Antibody replacements against a DUF1811 domain-containing protein

The target is a DUF1811 domain-containing protein from Bacillales: MRYSDMNEIELVKETERLRREAKRKVNEGKFHEVNVLEQKYYFAKSYLMNPEDIEPGTVYHVHGEAGIFKVNFVRGVMAWGYVNNQHPEVAFPIGRLYRPDWSDKGDCNE

The starting antibody Fv, numbered sequentially along its heavy (H:) and light (L:) chains, with unprefixed numbers reserved for the target: VH: EVQLQQSGPELVKPGASVKVSCKASGYNFTESRFYWVKQSHGKSLEWIGYIYLASGGTSYNQKFKGKATLTVDKSSSTAFMHLNSLTSEDSAVYYCARIVVFADIPEEYWGQGTSVTVSS VL: DIVLTQSPASLAVSLGQRATISCKASQSLKKKKKNYLNWYQQKPGQPPKLLIYAASTLQSAIPARFSGSGSGTDFTLNIHPVQEEDAATYYCQQYYQLPYTFGGGTKLEIK

Predicted starting complex, target first:
Amino acid sequence: MRYSDMNEIELVKETERLRREAKRKVNEGKFHEVNVLEQKYYFAKSYLMNPEDIEPGTVYHVHGEAGIFKVNFVRGVMAWGYVNNQHPEVAFPIGRLYRPDWSDKGDCNE
Amino acid sequence: EVQLQQSGPELVKPGASVKVSCKASGYNFTESRFYWVKQSHGKSLEWIGYIYLASGGTSYNQKFKGKATLTVDKSSSTAFMHLNSLTSEDSAVYYCARIVVFADIPEEYWGQGTSVTVSS
Amino acid sequence: DIVLTQSPASLAVSLGQRATISCKASQSLKKKKKNYLNWYQQKPGQPPKLLIYAASTLQSAIPARFSGSGSGTDFTLNIHPVQEEDAATYYCQQYYQLPYTFGGGTKLEIK
Repeated sequence: MRYSDMNEIELVKETERLRREAKRKVNEGKFHEVNVLEQKYYFAKSYLMNPEDIEPGTVYHVHGEAGIFKVNFVRGVMAWGYVNNQHPEVAFPIGRLYRPDWSDKGDCNE
Repeated sequence: EVQLQQSGPELVKPGASVKVSCKASGYNFTESRFYWVKQSHGKSLEWIGYIYLASGGTSYNQKFKGKATLTVDKSSSTAFMHLNSLTSEDSAVYYCARIVVFADIPEEYWGQGTSVTVSS
Repeated sequence: DIVLTQSPASLAVSLGQRATISCKASQSLKKKKKNYLNWYQQKPGQPPKLLIYAASTLQSAIPARFSGSGSGTDFTLNIHPVQEEDAATYYCQQYYQLPYTFGGGTKLEIK
């Protein structure tokens, strides 16, 4: 079943399943498998989020990526933009985005 | 296995500076946040600040701004804390911690602590 | 700065009994449905160890005899049944806003 076809209850169960599996793989030291599970987790999570909470023009960190991502636009659950201001334009599920906590005006990890 | 190794104890005179290192080994998380905590003898913990490995972005407790400077070396996954103009009030154990979030699960890894003793 | 007040400052509990530790915040630590409070355990000569995050979520590999409850400004750590290895100092810590702050600590002794 595609995540886009799941209801909230089904998505919550899938995200919980993926988190349990990821934690087990961390404990086993299988970090390559953790990355795959995390990508699935954040993709499923994106369907539990409001896309309007992602602000175009804003800089984000991306779970599992080293670069800084500037959002150009959001379409569906995908944010499009540039990593480190470099081509090509790429897309990430919005569930993988988080703001840098560094700020002079109230860092909040939300 | 993920481990944090801090540099060894420092015994220094008032007015000196020290640089404490915190090297992460094992799995190299591309996203992580290092934070530093001070614990004076017999007292509670004080948060000093944090630094993101990815961006180098920092945030400091205002109490420690000007006293502590945080940097990171991405290539070696090592965080540094520089303490300047040391006084006896700076004598403490300093901990680094690495916060890694995966699948929205926070994992914390702590260093063993670095004792800094400032004596005349 | 958000002040966290822990009580009691110390307590002695018999093996197998319940230990209850309070943490009160000078302002609400709740945003939407999440409470931004951690509980740490620290034994002498060791770094702090995260037990509970988000007020009530048990950290991985932490025994179920540890539990957290509360919301807003009032939070509680419970240890039941207390075991000998639980002798330590316990700290609450908020990550609701900068600077992050710790409570004064509660020393648990096994009598």

Every structure and binding outcome here is a prediction from a modelled interface, not a measurement.

Neither H:P106 in CDR-H3 nor L:Y100 in CDR-L3 holds a steady target contact. What follows from H:P106→V with L:Y100→W?

Result: Predicted binding is greatly improved, and this mutant becomes the current lead. The antibody shifts position and H:V106 grazes C108 and N109, while L:W100 has no steady partner. These contacts do not explain the gain, and neither replacement can be credited alone.

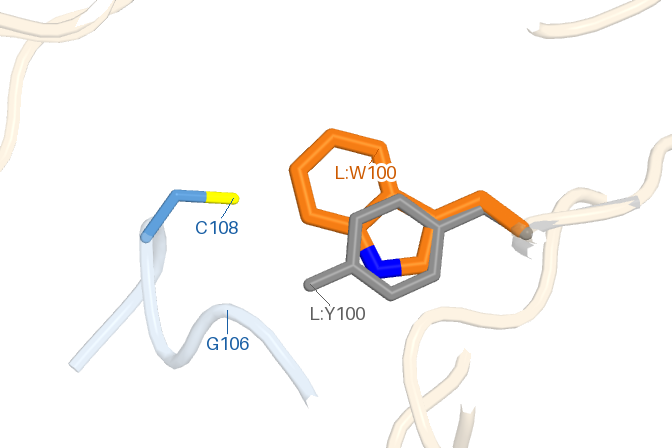
L:Y100→W near G106 and C108, with the old binder overlaid on the new pose; old side chains are gray, new ones orange and target residues blue. Only one of the repeated predictions is pictured each time, with dashes for its possible hydrogen bonds; a bond that most other predictions lack is treated as absent in the text.

H:A103 in CDR-H3 rests against Y41, and its backbone hydrogen-bonds to R19, E38 and Y42. How does H:A103→F fare?

Result: It ranks worse than the current lead. The phenylalanine reaches L18, A22, V34 and L37, but backbone bonds to E38 and Y42 disappear, as do those from neighboring H:D104 to R19 and Y42. Its bulk probably displaces the loop.

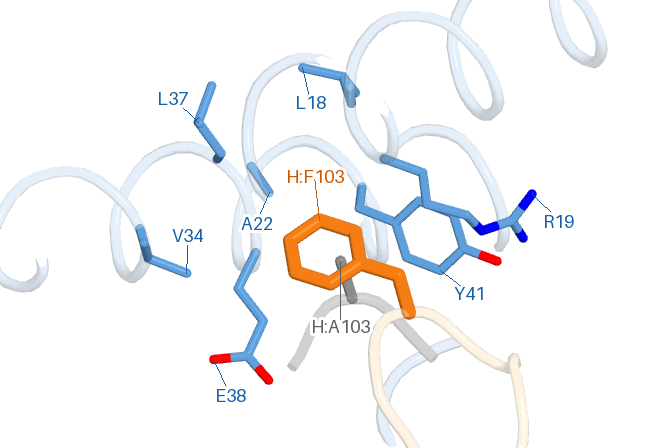
H:A103→F among L18, R19, A22, V34, L37, E38 and Y41.

L:Y95 in CDR-L3 only brushes K105. What does L:Y95→D do?

Result: Predicted binding is reduced. The pose changes, and the aspartate hydrogen-bonds to S103 without pairing with K105. A small acid seems a poor substitute for the ring.

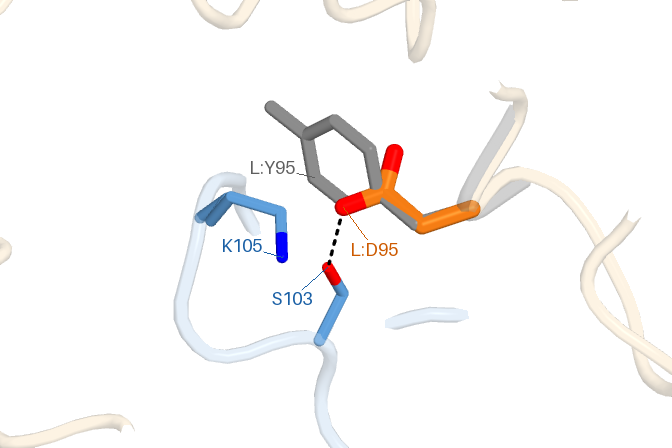
L:Y95→D with S103 and K105, the old binder overlaid on the new pose.

H:F102 in CDR-H3 lies against A22, K23, V26 and V34. What comes of H:F102→Y?

Result: The modelled interface improves, and the replacement is kept. Tyrosine retains the helical contacts A22, K23 and V26 but leaves V34. Elsewhere, L:K34 gains a salt bridge to D104 and L:Y36 settles against it, so the benefit may be indirect.

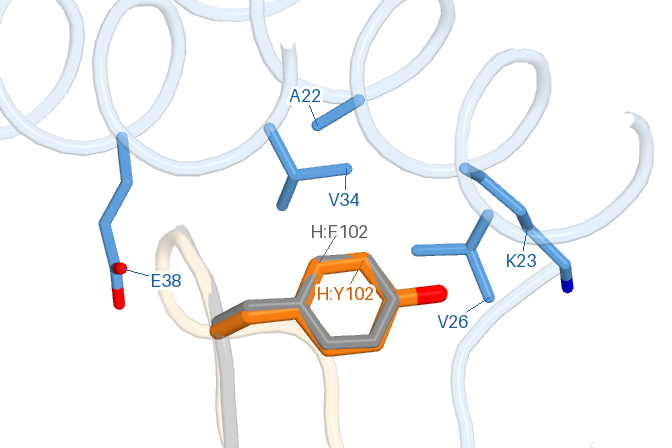
H:F102→Y with A22, K23, V26, V34 and E38.

L:Y96 in CDR-L3 hydrogen-bonds to S103 through its backbone. How does L:Y96→W compare?

Result: This mutant is expected to be a weaker binder. Tryptophan finds no steady contact, and H:Y50 and H:Y52 both lose W102. The larger ring may disturb the seating of the target loop.

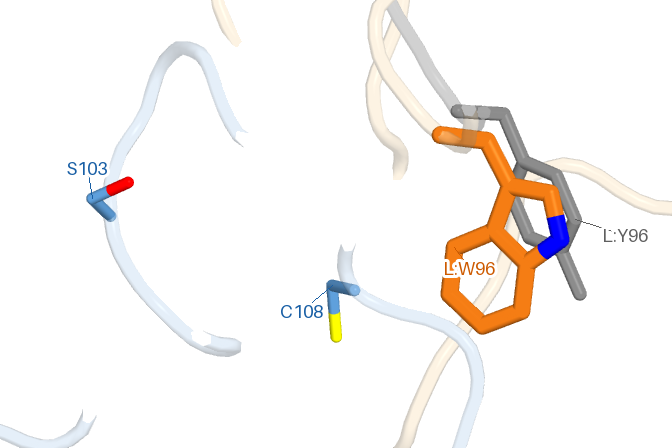
L:Y96→W with S103 and C108.

H:I105 in CDR-H3 leans on R19. What happens with H:I105→W?

Result: The mutant ranks far worse, and no reliable bound arrangement emerges. Tryptophan may be too large for this spot beside the helix, though there are no contacts to confirm it.

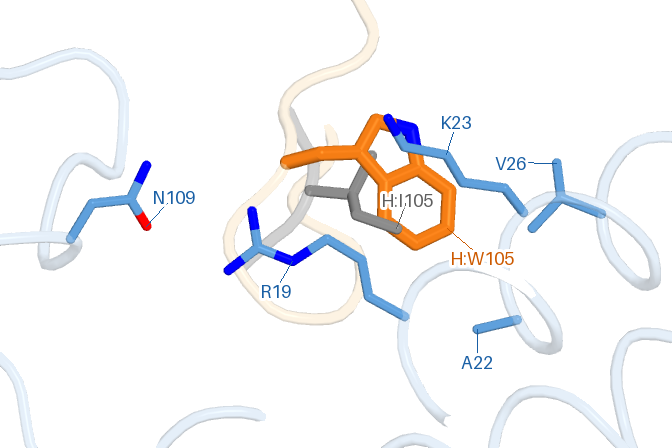
H:I105→W with R19, A22, K23, V26 and N109.

In the current lead, L:Y95 presses against K105 and hydrogen-bonds to D107. What is the effect of L:Y95→F?

Result: Predicted binding is improved, giving a new current lead. Phenylalanine contacts D104 and K105, and its backbone bonds to S103. H:V101 also meets G106, and H:V106 meets K105. Dropping the hydroxyl while keeping the ring apparently lets the target loop nestle closer.

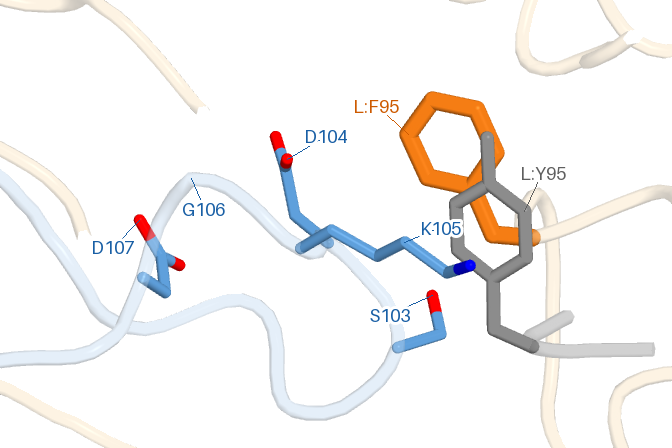
L:Y95→F with S103, D104, K105, G106 and D107.

L:W100 now lies against S103 and K105 and hydrogen-bonds to the S103 backbone. How does L:W100→R perform?

Result: The modelled interface deteriorates sharply. Arginine forms a salt bridge with D104, but the pose moves, H:R33 loses the D104 backbone, and H:Y50 and H:Y52 lose W102. The charge pair seems unable to replace the support of a broad ring.

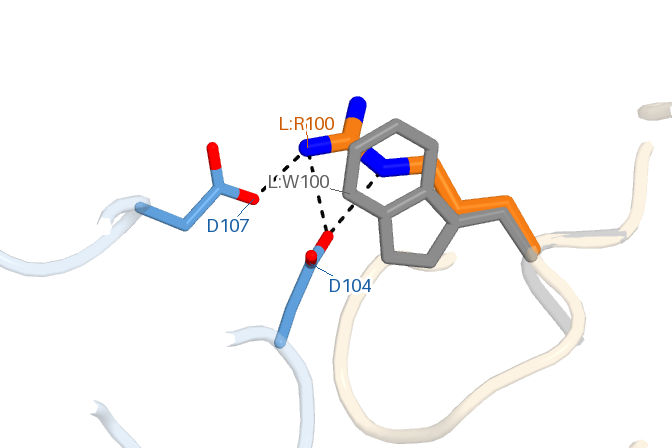
L:W100→R with D104 and D107, the old binder overlaid on the new pose.

H:Y52 in CDR-H2 touches W102, C108 and E110 and bonds to the D107 backbone, while H:Y102 covers A22, K23 and V26. What about H:Y52→A with H:Y102→E?

Result: Predicted binding is greatly reduced, with no trustworthy pose. Removing aromatic surface from both the loop and helix contacts is a plausible cause, but the two effects cannot be separated.

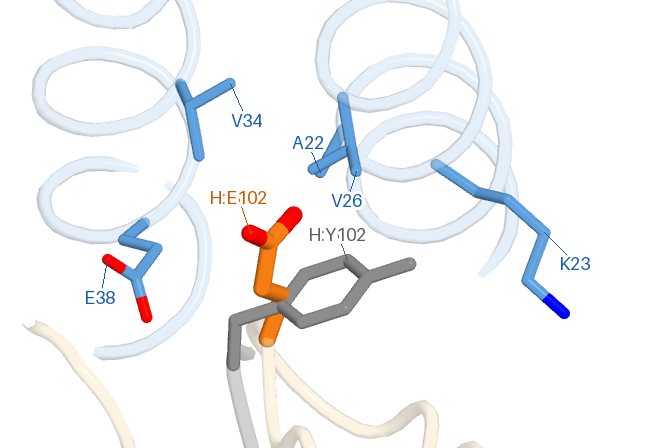
H:Y102→E with A22, K23, V26, V34 and E38, the mutant overlaid on the earlier pose.

In CDR-H3, H:E107 skims K23 and H:E108 forms a salt bridge with K105. Where do H:E107→L and H:E108→Q lead?

Result: The pair ranks far worse. In a shifted pose, leucine reaches V26, glutamine has no steady partner, and H:R33 and H:Y50 lose backbone bonds to the target loop. Losing the charge that meets K105 may matter, although neither replacement is isolated.

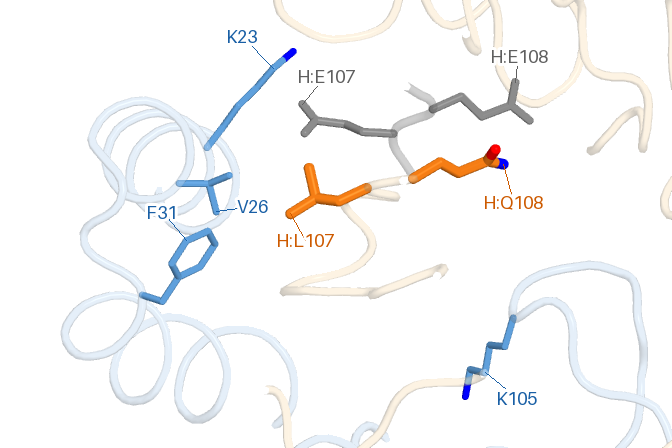
H:E107→L and H:E108→Q with K23, V26, F31 and K105.

H:R33 in CDR-H1 hydrogen-bonds to the backbones of D104 and D107 and rests on C108. What does H:R33→M bring?

Result: A much weaker binder is expected. Methionine makes no lasting contact, H:V101 and H:V106 lose G106 and K105, and the L:K31 salt bridge to D101 breaks. Arginine probably pins the loop by donating hydrogen bonds, which methionine's side chain cannot do.

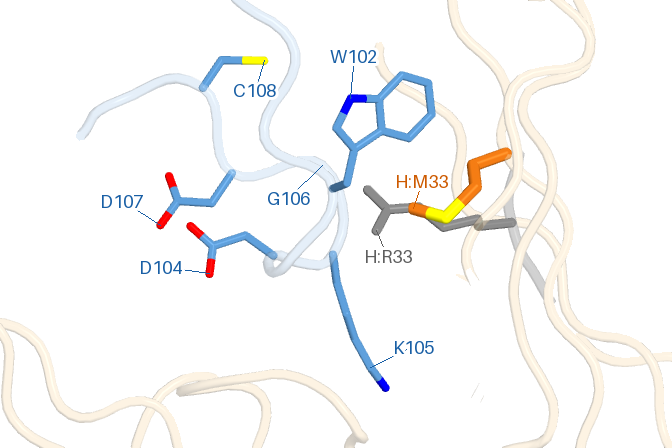
H:R33→M with W102, D104, K105, G106, D107 and C108.

L:F95 sits against D104 and K105, with its backbone bonded to S103. How does L:F95→R rank?

Result: It ranks far worse. The antibody repositions, leaving arginine with a backbone-to-backbone bond to D107, while H:I99 loses K105 and H:V101 loses G106. A flexible positive side chain is probably ill suited to lying beside K105.

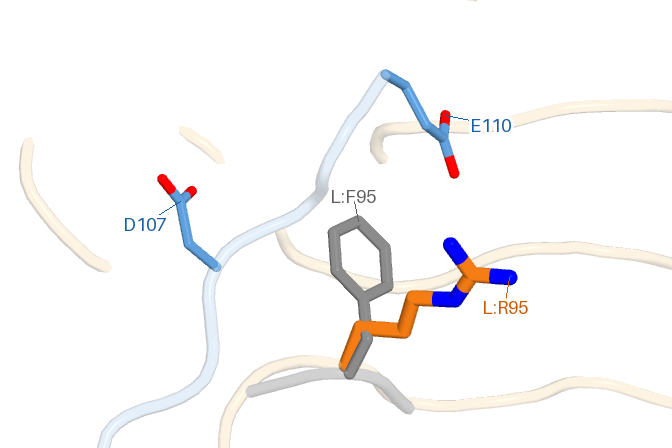
L:F95→R with D107 and E110, the old binder overlaid on the new pose.

Framework residue L:Y53 lightly touches D104, K105 and G106, and L:L98 in CDR-L3 fits against W102 and S103. What results from L:Y53→N with L:L98→I?

Result: Predicted binding is reduced. Asparagine has no steady contact, isoleucine only grazes W102 and S103, and L:F95 loses its bond to S103. The fit around the loop appears looser, and either replacement could be responsible.

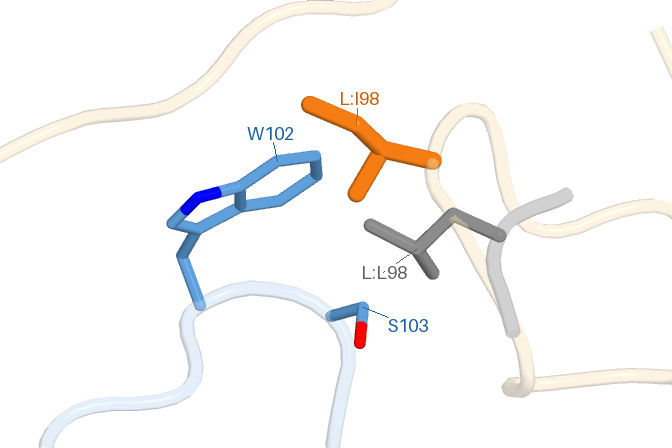
L:L98→I with W102 and S103.

With L:F95 contacting S103, D104 and K105, what does L:F95→Q do?

Result: The modelled interface deteriorates greatly. Glutamine keeps only K105, and H:R33, H:Y50 and H:Y52 lose contacts with the loop. Since acidic, basic and neutral polar side chains all trail the aromatics here, the ring itself seems important.

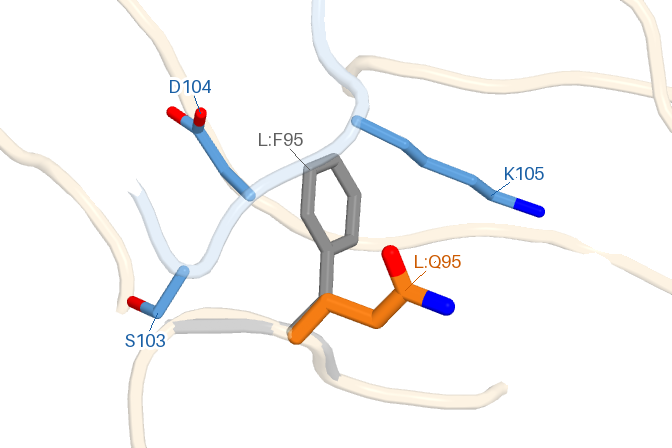
L:F95→Q with S103, D104 and K105, the old binder overlaid on the new pose.

H:Y102 spans A22, K23 and V26. What is the outcome of H:Y102→D?

Result: This mutant is expected to be a far weaker binder, and its placement is uncertain. Despite the nearby charge of K23, the patch probably needs a ring to cover its nonpolar surface, consistent with the earlier mutant carrying glutamate here.

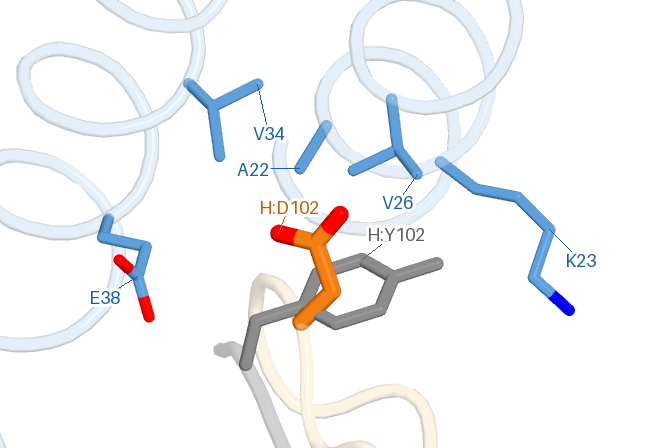
H:Y102→D with A22, K23, V26, V34 and E38, the mutant overlaid on the earlier pose.

H:E31 in CDR-H1 hydrogen-bonds to the G64 backbone and touches N109. How does H:E31→S turn out?

Result: It ranks worse. Serine bonds to H63 instead, and H:Y52 trades W102 for H61 and P100. L:K31 loses D101, and L:F95 loses S103. The shorter side chain may draw the heavy chain toward H63 at the expense of the loop contacts.

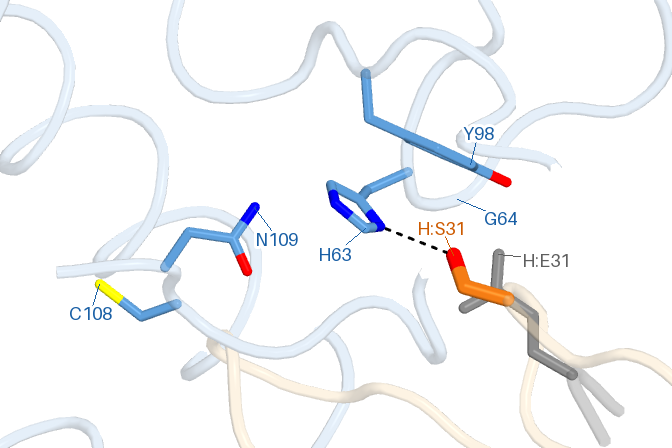
H:E31→S with H63, G64, Y98, C108 and N109.

H:F29 in CDR-H1 rests on V26, and L:N38 in CDR-L1 makes glancing contact with K105. What follows from H:F29→S with L:N38→R?

Result: Predicted binding is greatly reduced. Neither new residue holds a contact, the pose shifts, and H:R33, H:Y50 and H:Y52 lose loop contacts. Lost nonpolar packing and a positive charge near K105 are both possible causes.

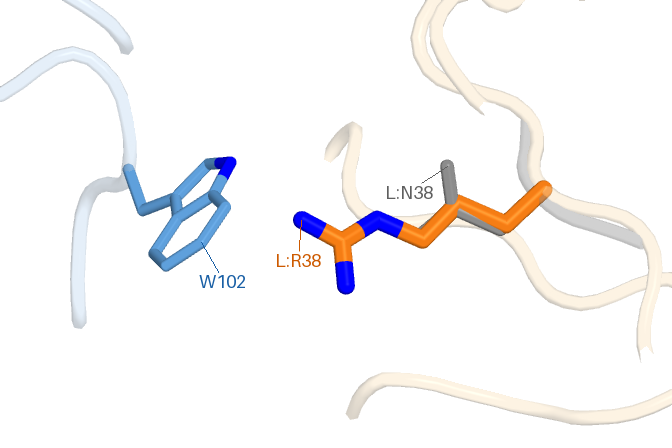
L:N38→R with W102, the old binder overlaid on the new pose.

The best design carries H:F102→Y, H:P106→V, L:Y95→F and L:Y100→W. It ranks far better than the start, and its interface is confidently predicted.

Its sequence is: VH: EVQLQQSGPELVKPGASVKVSCKASGYNFTESRFYWVKQSHGKSLEWIGYIYLASGGTSYNQKFKGKATLTVDKSSSTAFMHLNSLTSEDSAVYYCARIVVYADIVEEYWGQGTSVTVSS VL: DIVLTQSPASLAVSLGQRATISCKASQSLKKKKKNYLNWYQQKPGQPPKLLIYAASTLQSAIPARFSGSGSGTDFTLNIHPVQEEDAATYYCQQFYQLPWTFGGGTKLEIK

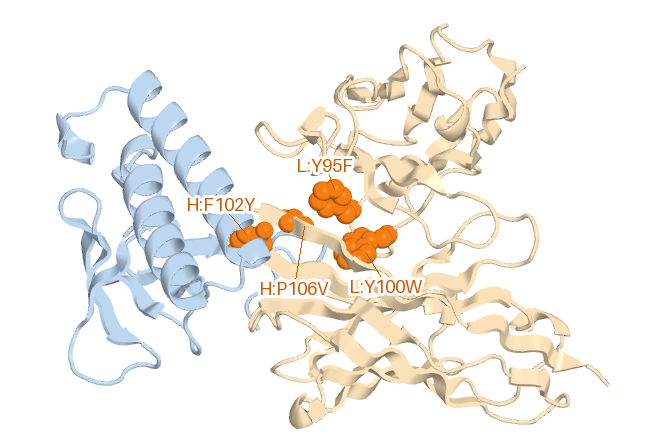
The final complex, with the target pale blue, the binder pale orange and side chains that differ from the start as orange spheres.

The predictions favor a binder that holds both the target's helices and its W102–E110 loop. On the helices, they favor an aromatic at H:102, preferably tyrosine, over A22, K23 and V26. A small H:A103 allows backbone bonds to R19 and E38, acidic H:D104 pairs with K45, and medium-sized H:I105 lies against R19 and K23.

On the loop, they favor the rings of L:F95 and L:W100 around S103 and K105, with H:R33 bonding to the target backbone and the longer glutamate retained at H:31. H:Y50, H:Y52 and L:L98 hold W102, H:E108 pairs with K105, and L:K31 and L:K34 pair with D101 and D104, although these roles are not tested singly.

The predictions disfavor extra bulk at H:103, H:105 and L:96, removal of the H:33 arginine, and charged or small polar replacements for the rings at H:102, L:95 and L:100. A new hydrogen bond or salt bridge tends not to pay when it comes with a looser hold on the loop.